# Mutating a minibinder against a bacterial CBS domain-containing protein

The target is a bacterial CBS domain-containing protein.

Target sequence: MTTRARDVMTPDPACCSHNATVDEVAKMMVQNNCGEIPVIDAQDRVIGVVTDRDIVCRVVAEGKNPTGHTIEGCMTQPVVTVPVDAPLDEVVSAMERHQIRRVPVVDESGCCTGIISQADVARKGPEHEVAERVREVSRDSGRSRSGIF

Starting minibinder: MSAREVRELISDLSAGRMTRSTFRRIVRVFREVRRRSDAGERFSEEMEDLLDEAARLVFYYTILMIFKGMKIQPD

Structure prediction before any mutation:
Amino acid sequence: MTTRARDVMTPDPACCSHNATVDEVAKMMVQNNCGEIPVIDAQDRVIGVVTDRDIVCRVVAEGKNPTGHTIEGCMTQPVVTVPVDAPLDEVVSAMERHQIRRVPVVDESGCCTGIISQADVARKGPEHEVAERVREVSRDSGRSRSGIF
Amino acid sequence: MSAREVRELISDLSAGRMTRSTFRRIVRVFREVRRRSDAGERFSEEMEDLLDEAARLVFYYTILMIFKGMKIQPD
């Protein structure tokens, strides 16, 4: 029995356009109580992911005004995605190879169906496939708290 | 930048101590993070966890301070 991306993902994430401004995306993160938003094009295909750390590192720490910048300038690229039926070990390998902690899950058309964090892998993955890295991610997932202060 | 520095920043942010000194430390820490990440450096798993926690707190206070009326309060 092989665990697949669909088995561990957070389904139906809030998504934003690459033309969304940083402040608009920050509002979405607050309204949806999340720290990551997939970025989509006009055909609803995933082209990147933007995270709260991206905003802090690339906008706040650089003294930029969030209303004057689109998330395209601060999102993670090139986009790495996994298919909805990908085996979990392929998801983990993609995260390690590309040094990312979150990966969008897409259907055959490239449209976003979910997102997987390292924390999702830890909570829902088979122990033998993800043992060492998953244990550390499990501690971190406790901070994806409901409610942003 | 050390784990101790990041823990101290987290402590100050969690206590609501948003002084000019705290803002300068935020800028210093996250510019360093960006610089080292851009140079290909990998942080330890402990440091990554601390940086994520700090970033979440900075993000929250950034929302409160820059976008008055746009923070998590319902209207």

All structures and binding effects here are computed rather than measured, so experiments might show something different.

## 1. Arg42→Glu

Binder Arg42 sits in a loop and rests against target Gln99. What does reversing its charge do?

The mutation is predicted to improve binding, and this mutant becomes the working design. Glu42 makes no lasting target contact, but the binder shifts: its Val27, Val58 and Phe59 gain packing against target Ala61, Val60 and Val56, respectively, while some polar links are lost. The benefit may come from this repositioning.

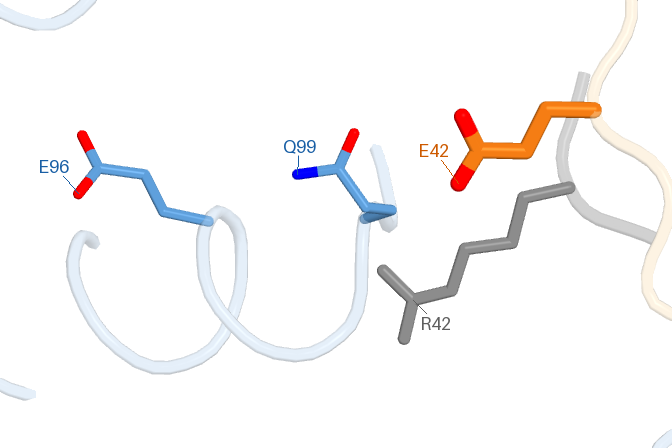
Arg42→Glu near target Glu96 and Gln99, with the old side chain gray, the new one orange and target residues blue. Throughout, dashed lines are the polar contacts of just the one model drawn; only those that persist from model to model count as bonds in the text.

## 2. Arg56→Tyr

In the working design, Arg56 on helix 3 has no stable partner on the target. How does tyrosine fare there?

Computed binding goes down sharply, so Arg56 stays. The mutant has no reliable placement on the target, and the contacts do not explain why.

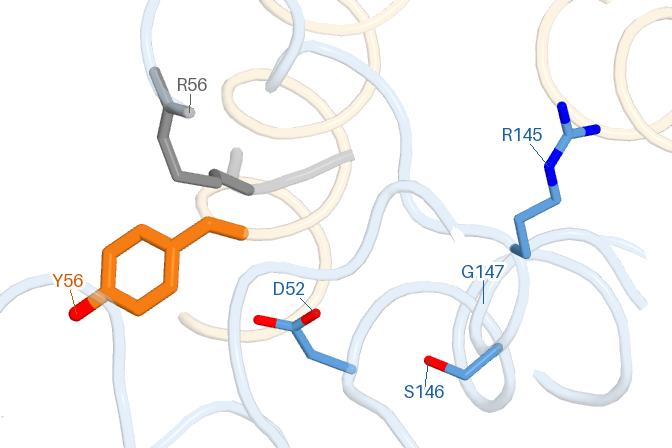
Arg56→Tyr with target Asp52, Arg145, Ser146 and Gly147.

## 3. Arg34→Tyr

Binder Arg34, on helix 2, forms a salt bridge with target Glu62 while lying near the like charge of target Arg58. What happens with a neutral tyrosine?

The change is computed to be strongly unfavorable and is set aside. No dependable complex emerges. Tyrosine cannot form a salt bridge, and that loss probably outweighs any relief from repulsion.

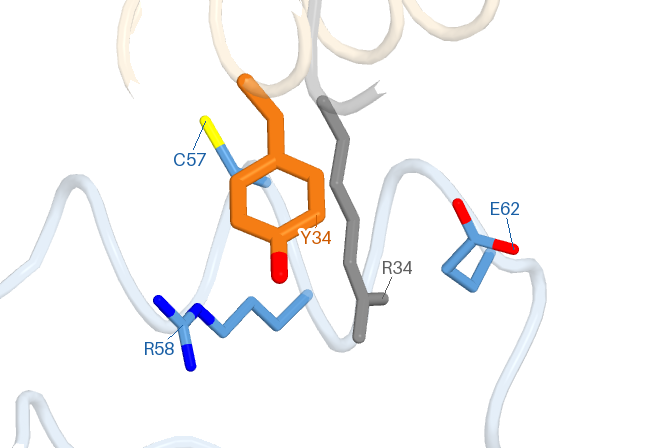
Arg34→Tyr beside target Cys57, Arg58 and Glu62.

## 4. Ile72→Val

Ile72, in a binder loop, lies against target Pro66. What follows from shortening it to valine?

This is predicted to impair binding severely, and Ile72 is kept. Valine still reaches target Pro66. Elsewhere, binder Val58 leaves target Val60, while binder Arg31 and Ala55 gain contacts. These mixed changes do not account for so large an effect.

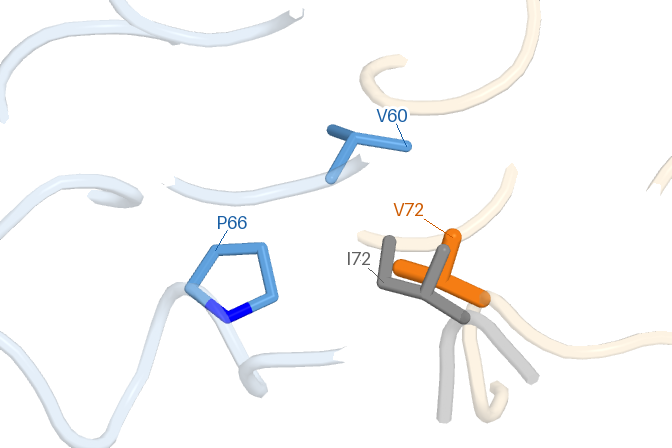
Ile72→Val with target Val60 and Pro66.

## 5. Ala55→Tyr

Binder Ala55, on helix 3, only grazes target Val56. What does the much larger tyrosine do here?

Computed binding goes down steeply, so alanine remains. The mutant cannot be placed with confidence. A likely reason is that the helix runs too close to the target to accommodate a ring in place of a methyl group.

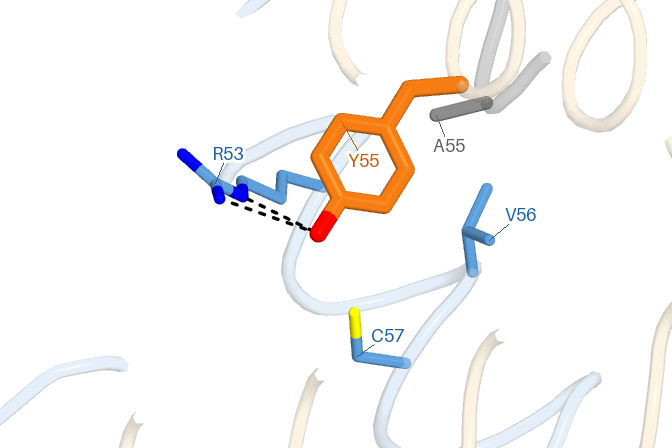
Ala55→Tyr near target Arg53, Val56 and Cys57.

## 6. Phe67→Ile

Phe67, on binder helix 3, packs against target Lys27 and Val30. How does a branched isoleucine compare?

It is computed to be highly unfavorable and is not adopted. Ile67 holds no steady contact, and the binder shifts, separating its Phe59 from target Val56 while its Ala55 meets target Arg53. The ring probably supplies reach and surface that isoleucine lacks.

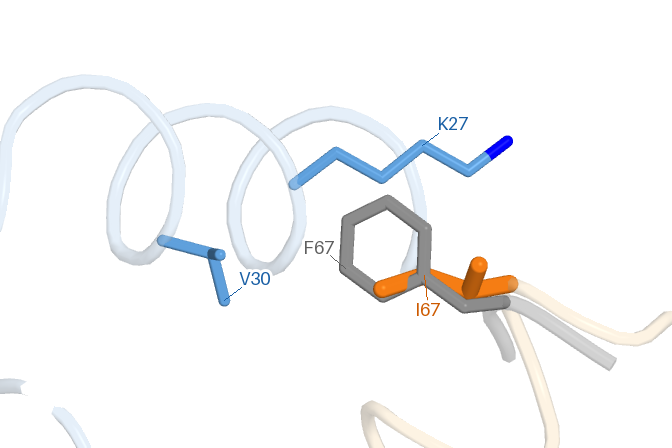
Phe67→Ile beside target Lys27 and Val30.

## 7. Glu45→Gln

Binder Glu45, on helix 3, makes no persistent target contact. What comes of swapping it for glutamine, similar in shape but uncharged?

The swap is predicted to impair binding greatly, and Glu45 stays. No trustworthy bound arrangement is found. Direct contacts offer no explanation, though the charge might help stabilize the binder's own fold.

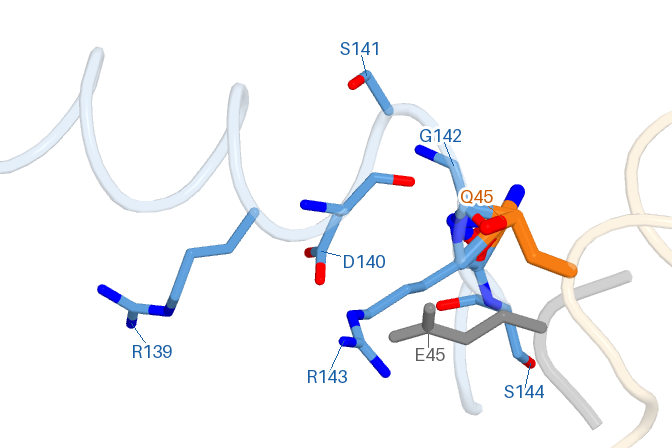
Glu45→Gln with the target stretch from Arg139 to Ser144.

## 8. Val27→Phe

Val27, on binder helix 2, touches target Ala61. What is the effect of enlarging it to phenylalanine?

Computed binding goes far down, leaving the working design unchanged. Phe27 still touches target Ala61, but the binder moves. Despite gains elsewhere, its Val58, Ile66 and Phe67 lose their packing against target Val60, Lys27 and Val30, respectively. The added bulk may lever helix 3 out of position.

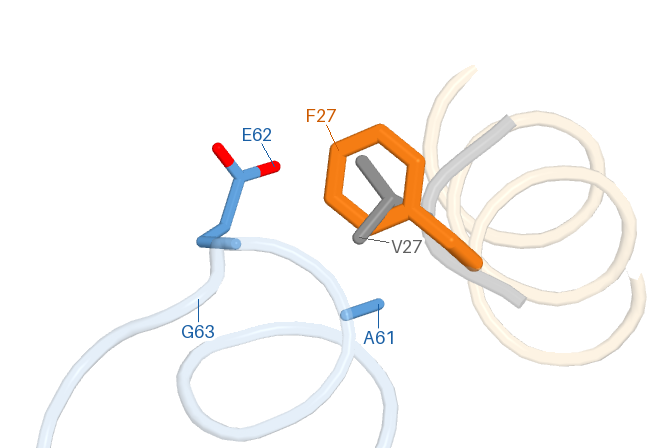
Val27→Phe near target Ala61, Glu62 and Gly63.

## 9. Phe59→Tyr

Binder Phe59, on helix 3, nestles among target Ala26, Met29, Asp52 and Val56. What does adding a hydroxyl to its ring do?

The addition is computed to be very unfavorable and is dropped. Where this mutant would sit is uncertain. The largely nonpolar site may have no room for a longer side chain, and burying a hydroxyl is costly without a well-placed hydrogen-bond partner.

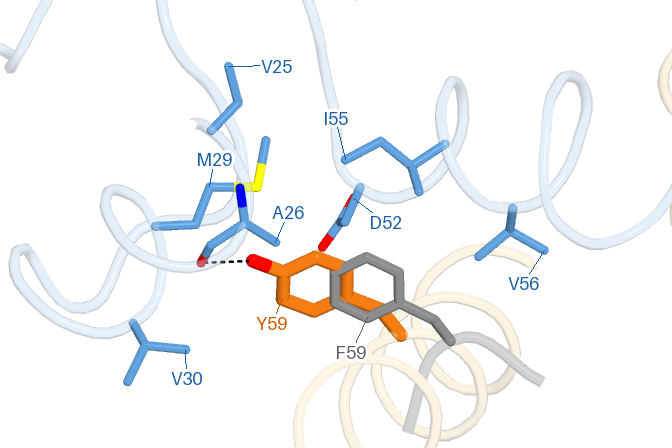
Phe59→Tyr among target Ala26, Met29, Asp52 and Val56.

## 10. Phe23→His

Phe23, on binder helix 2, covers target Val60 and Gly63. How does histidine's smaller, more polar ring perform?

Histidine is predicted to impair binding markedly, so Phe23 is retained. The mutant has no well-defined position on the target. Histidine is presumably a poorer match for the hydrocarbon side chain of target Val60.

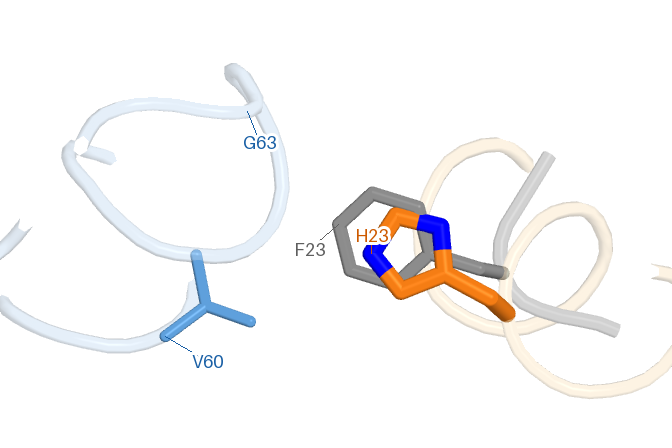
Phe23→His beside target Val60 and Gly63.

## 11. Arg34→Phe

Binder Arg34 still pairs with target Glu62, close to target Arg58. What if it becomes a wholly nonpolar phenylalanine?

Computed binding goes down by a wide margin, and arginine stays. As with tyrosine, no reliable complex results. Both rings remove a positive charge and a flexible chain, suggesting that this position depends on one or both.

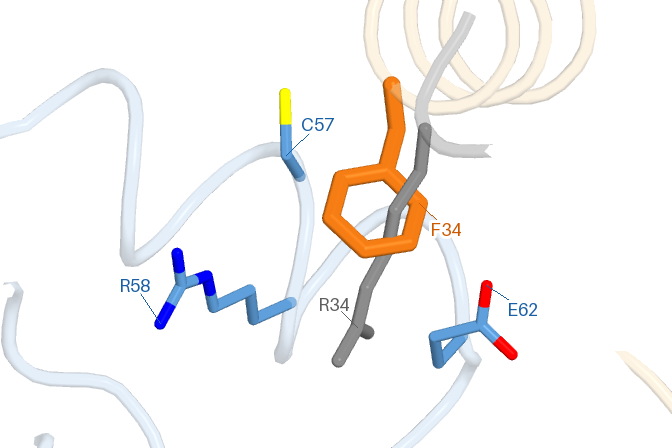
Arg34→Phe with target Cys57, Arg58 and Glu62.

## 12. Val27→Trp

Binder Val27 rests on target Ala61. What happens when tryptophan takes its place?

The mutation is computed to be strongly unfavorable and is discarded. The binder can no longer be positioned with any certainty. Together with the phenylalanine mutant, this suggests that only a compact side chain fits here.

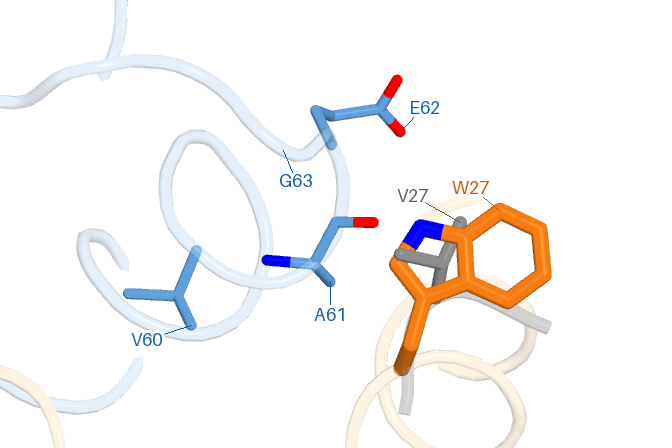
Val27→Trp near target Val60, Ala61, Glu62 and Gly63.

## 13. Phe59→Val

The ring of binder Phe59 contacts target Ala26, Met29, Asp52 and Val56. What does replacing it with a small valine do?

Computed binding goes up, and Val59 joins Glu42 in the working design. Valine packs against target Ala26, Asp52 and Ile55. The binder resettles: its Arg31 hydrogen-bonds to the backbone of target Ala61, its Arg34 meets target Cys57, and its Glu48 backbone hydrogen-bonds to target Arg53, although its Thr62 and Ile66 lose some packing. A smaller nonpolar residue may let the helix seat better, which also fits the tyrosine result.

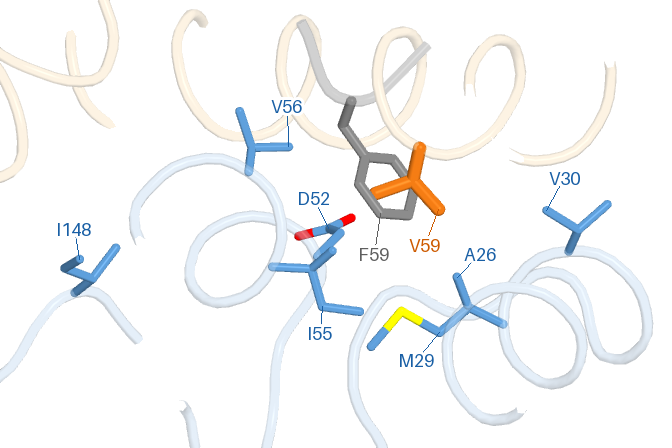
Phe59→Val among target Ala26, Met29, Asp52, Ile55 and Val56.

## 14. Val58→Met

Val58, on binder helix 3, lies against target Val56. How does the longer methionine compare?

Computed binding is about the same, and the working design keeps valine. Met58 touches the same target residue. Binder Phe23 and Arg31 gain packing, while the latter loses a salt bridge to target Glu62. Flexible methionine probably adapts to do the same nonpolar job.

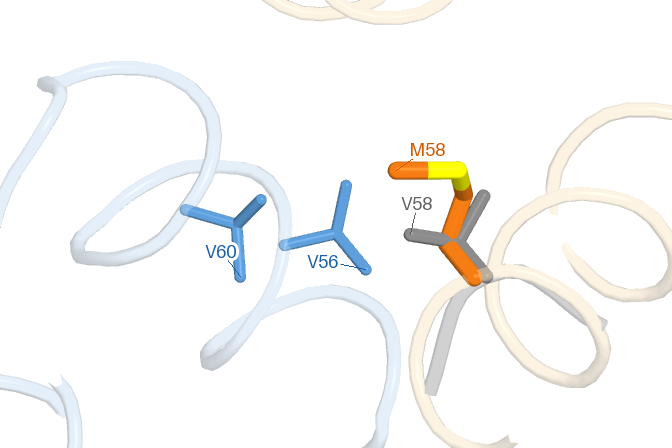
Val58→Met beside target Val56 and Val60.

## 15. Arg31→Lys

Binder Arg31, on helix 2, hydrogen-bonds to the backbone of target Ala61 and forms a salt bridge with target Glu62. What changes with lysine?

The mutation is computed to be roughly neutral and is not carried forward. Lys31 simply packs against target Ala61, which binder Val27 no longer touches. Arginine's polar links here seem to add little, perhaps because water competes for them.

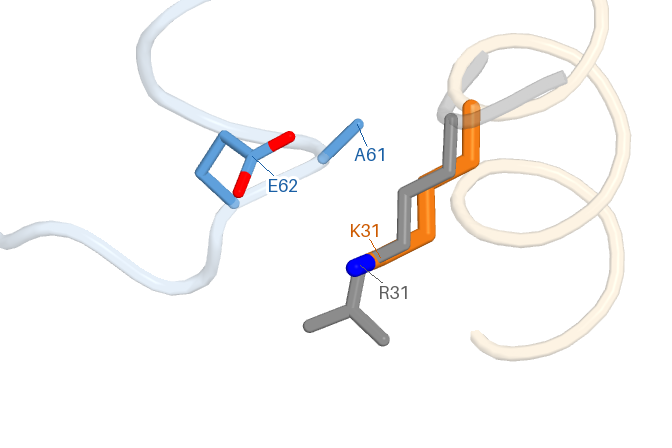
Arg31→Lys with target Ala61 and Glu62.

## 16. Arg56→Tyr

With Val59 in the working design, binder Arg56 now touches target Cys34 and forms a salt bridge with target Asp52. What does tyrosine do in this setting?

Predicted binding hardly changes, so Arg56 remains. Tyr56 hydrogen-bonds to target Asn33, and binder Ile72 leaves target Pro66. The new bond may offset the lost salt bridge. The same mutation was computed to be very unfavorable in mutant 2, so tolerance for tyrosine probably depends on the repositioning that came with Val59.

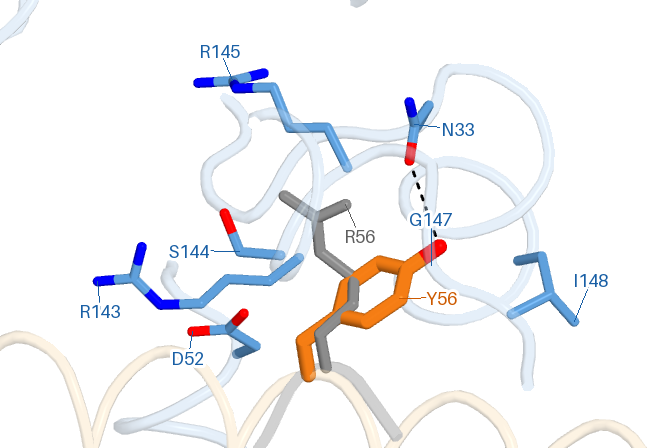
Arg56→Tyr near target Asn33, Asp52 and Arg145.

## 17. Thr62→Leu

Thr62, on binder helix 3, only brushes target Val60 and Pro66. What results from putting leucine there?

Leucine is computed to be favorable and enters the working design. It packs against both target residues, likely because its longer, nonpolar side chain fills space that threonine left open. Binder Phe23 and Phe67 also gain contact with target Val60 and Asp23, respectively, while binder Arg31 loses its salt bridge and binder Ile63 and Ile72 give up some packing.

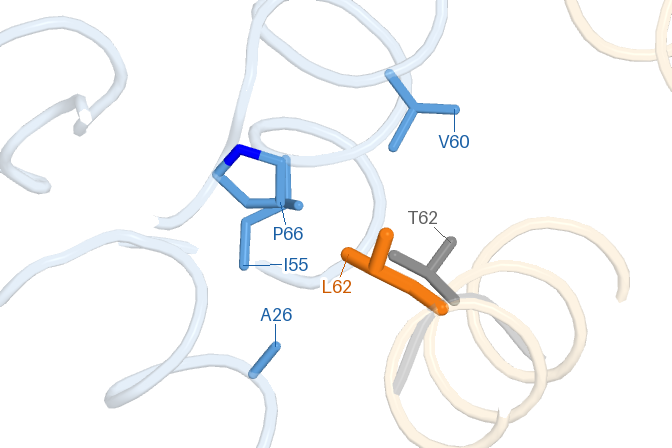
Thr62→Leu among target Ala26, Ile55, Val60 and Pro66.

## 18. Asp52→Asn

Binder Asp52, on helix 3, forms salt bridges with target Arg53, Arg101 and Arg102, but also lies near the target's own Asp52. What does a neutral asparagine do?

Computed binding stays about level, and aspartate is kept. Asn52 hydrogen-bonds to target Arg53. Losing the salt bridges may be balanced by that bond and by relief from the nearby like charge.

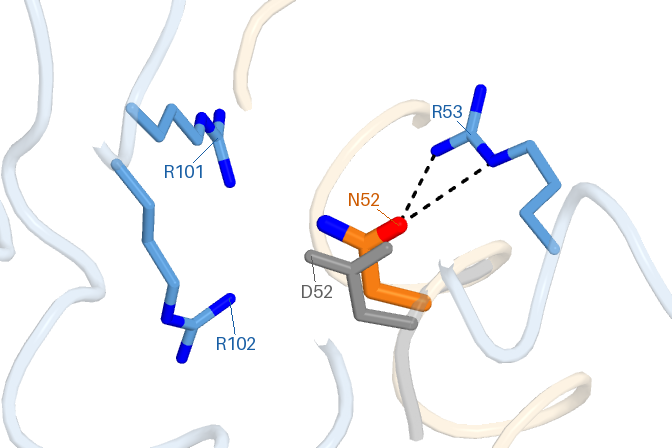
Binder Asp52→Asn with target Arg53, Arg101 and Arg102.

## What this target wants from a binder

The best design overall carries Arg42→Glu, Phe59→Val and Thr62→Leu. Together they are predicted to improve binding greatly over the start, with a confidently modelled interface.

Final sequence: MSAREVRELISDLSAGRMTRSTFRRIVRVFREVRRRSDAGEEFSEEMEDLLDEAARLVVYYLILMIFKGMKIQPD

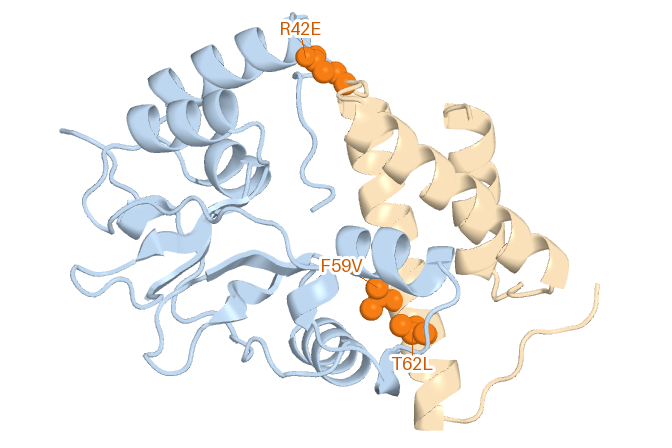
The final complex, with the target pale blue, the binder pale orange and the side chains that differ from the start as orange spheres.

The predictions favor a closely fitted nonpolar face on binder helices 2 and 3, covering target Ala26, Val30, Val56, Cys57, Val60, Ala61 and Pro66. On the binder, that means compact side chains at 27, 55 and 59, leucine over threonine at 62, and phenylalanine at 23 and 67. Position 58 accepts valine or methionine.

Among the binder's charged residues, they favor Arg34 paired with target Glu62, and glutamate over arginine at loop position 42. Binder Glu48, Asp49 and Asp52 face the patch formed by target Arg53, Arg101 and Arg102, though asparagine serves about equally at binder position 52. Lysine is tolerated at binder position 31, and tyrosine at 56 only in the design with Val59.

The predictions argue against large rings at binder positions 27, 34 and 55, and against tyrosine at 59, histidine at 23 and isoleucine at 67. They also favor keeping binder Glu45 and Ile72, where even conservative mutations send computed binding far down for reasons the contacts do not reveal.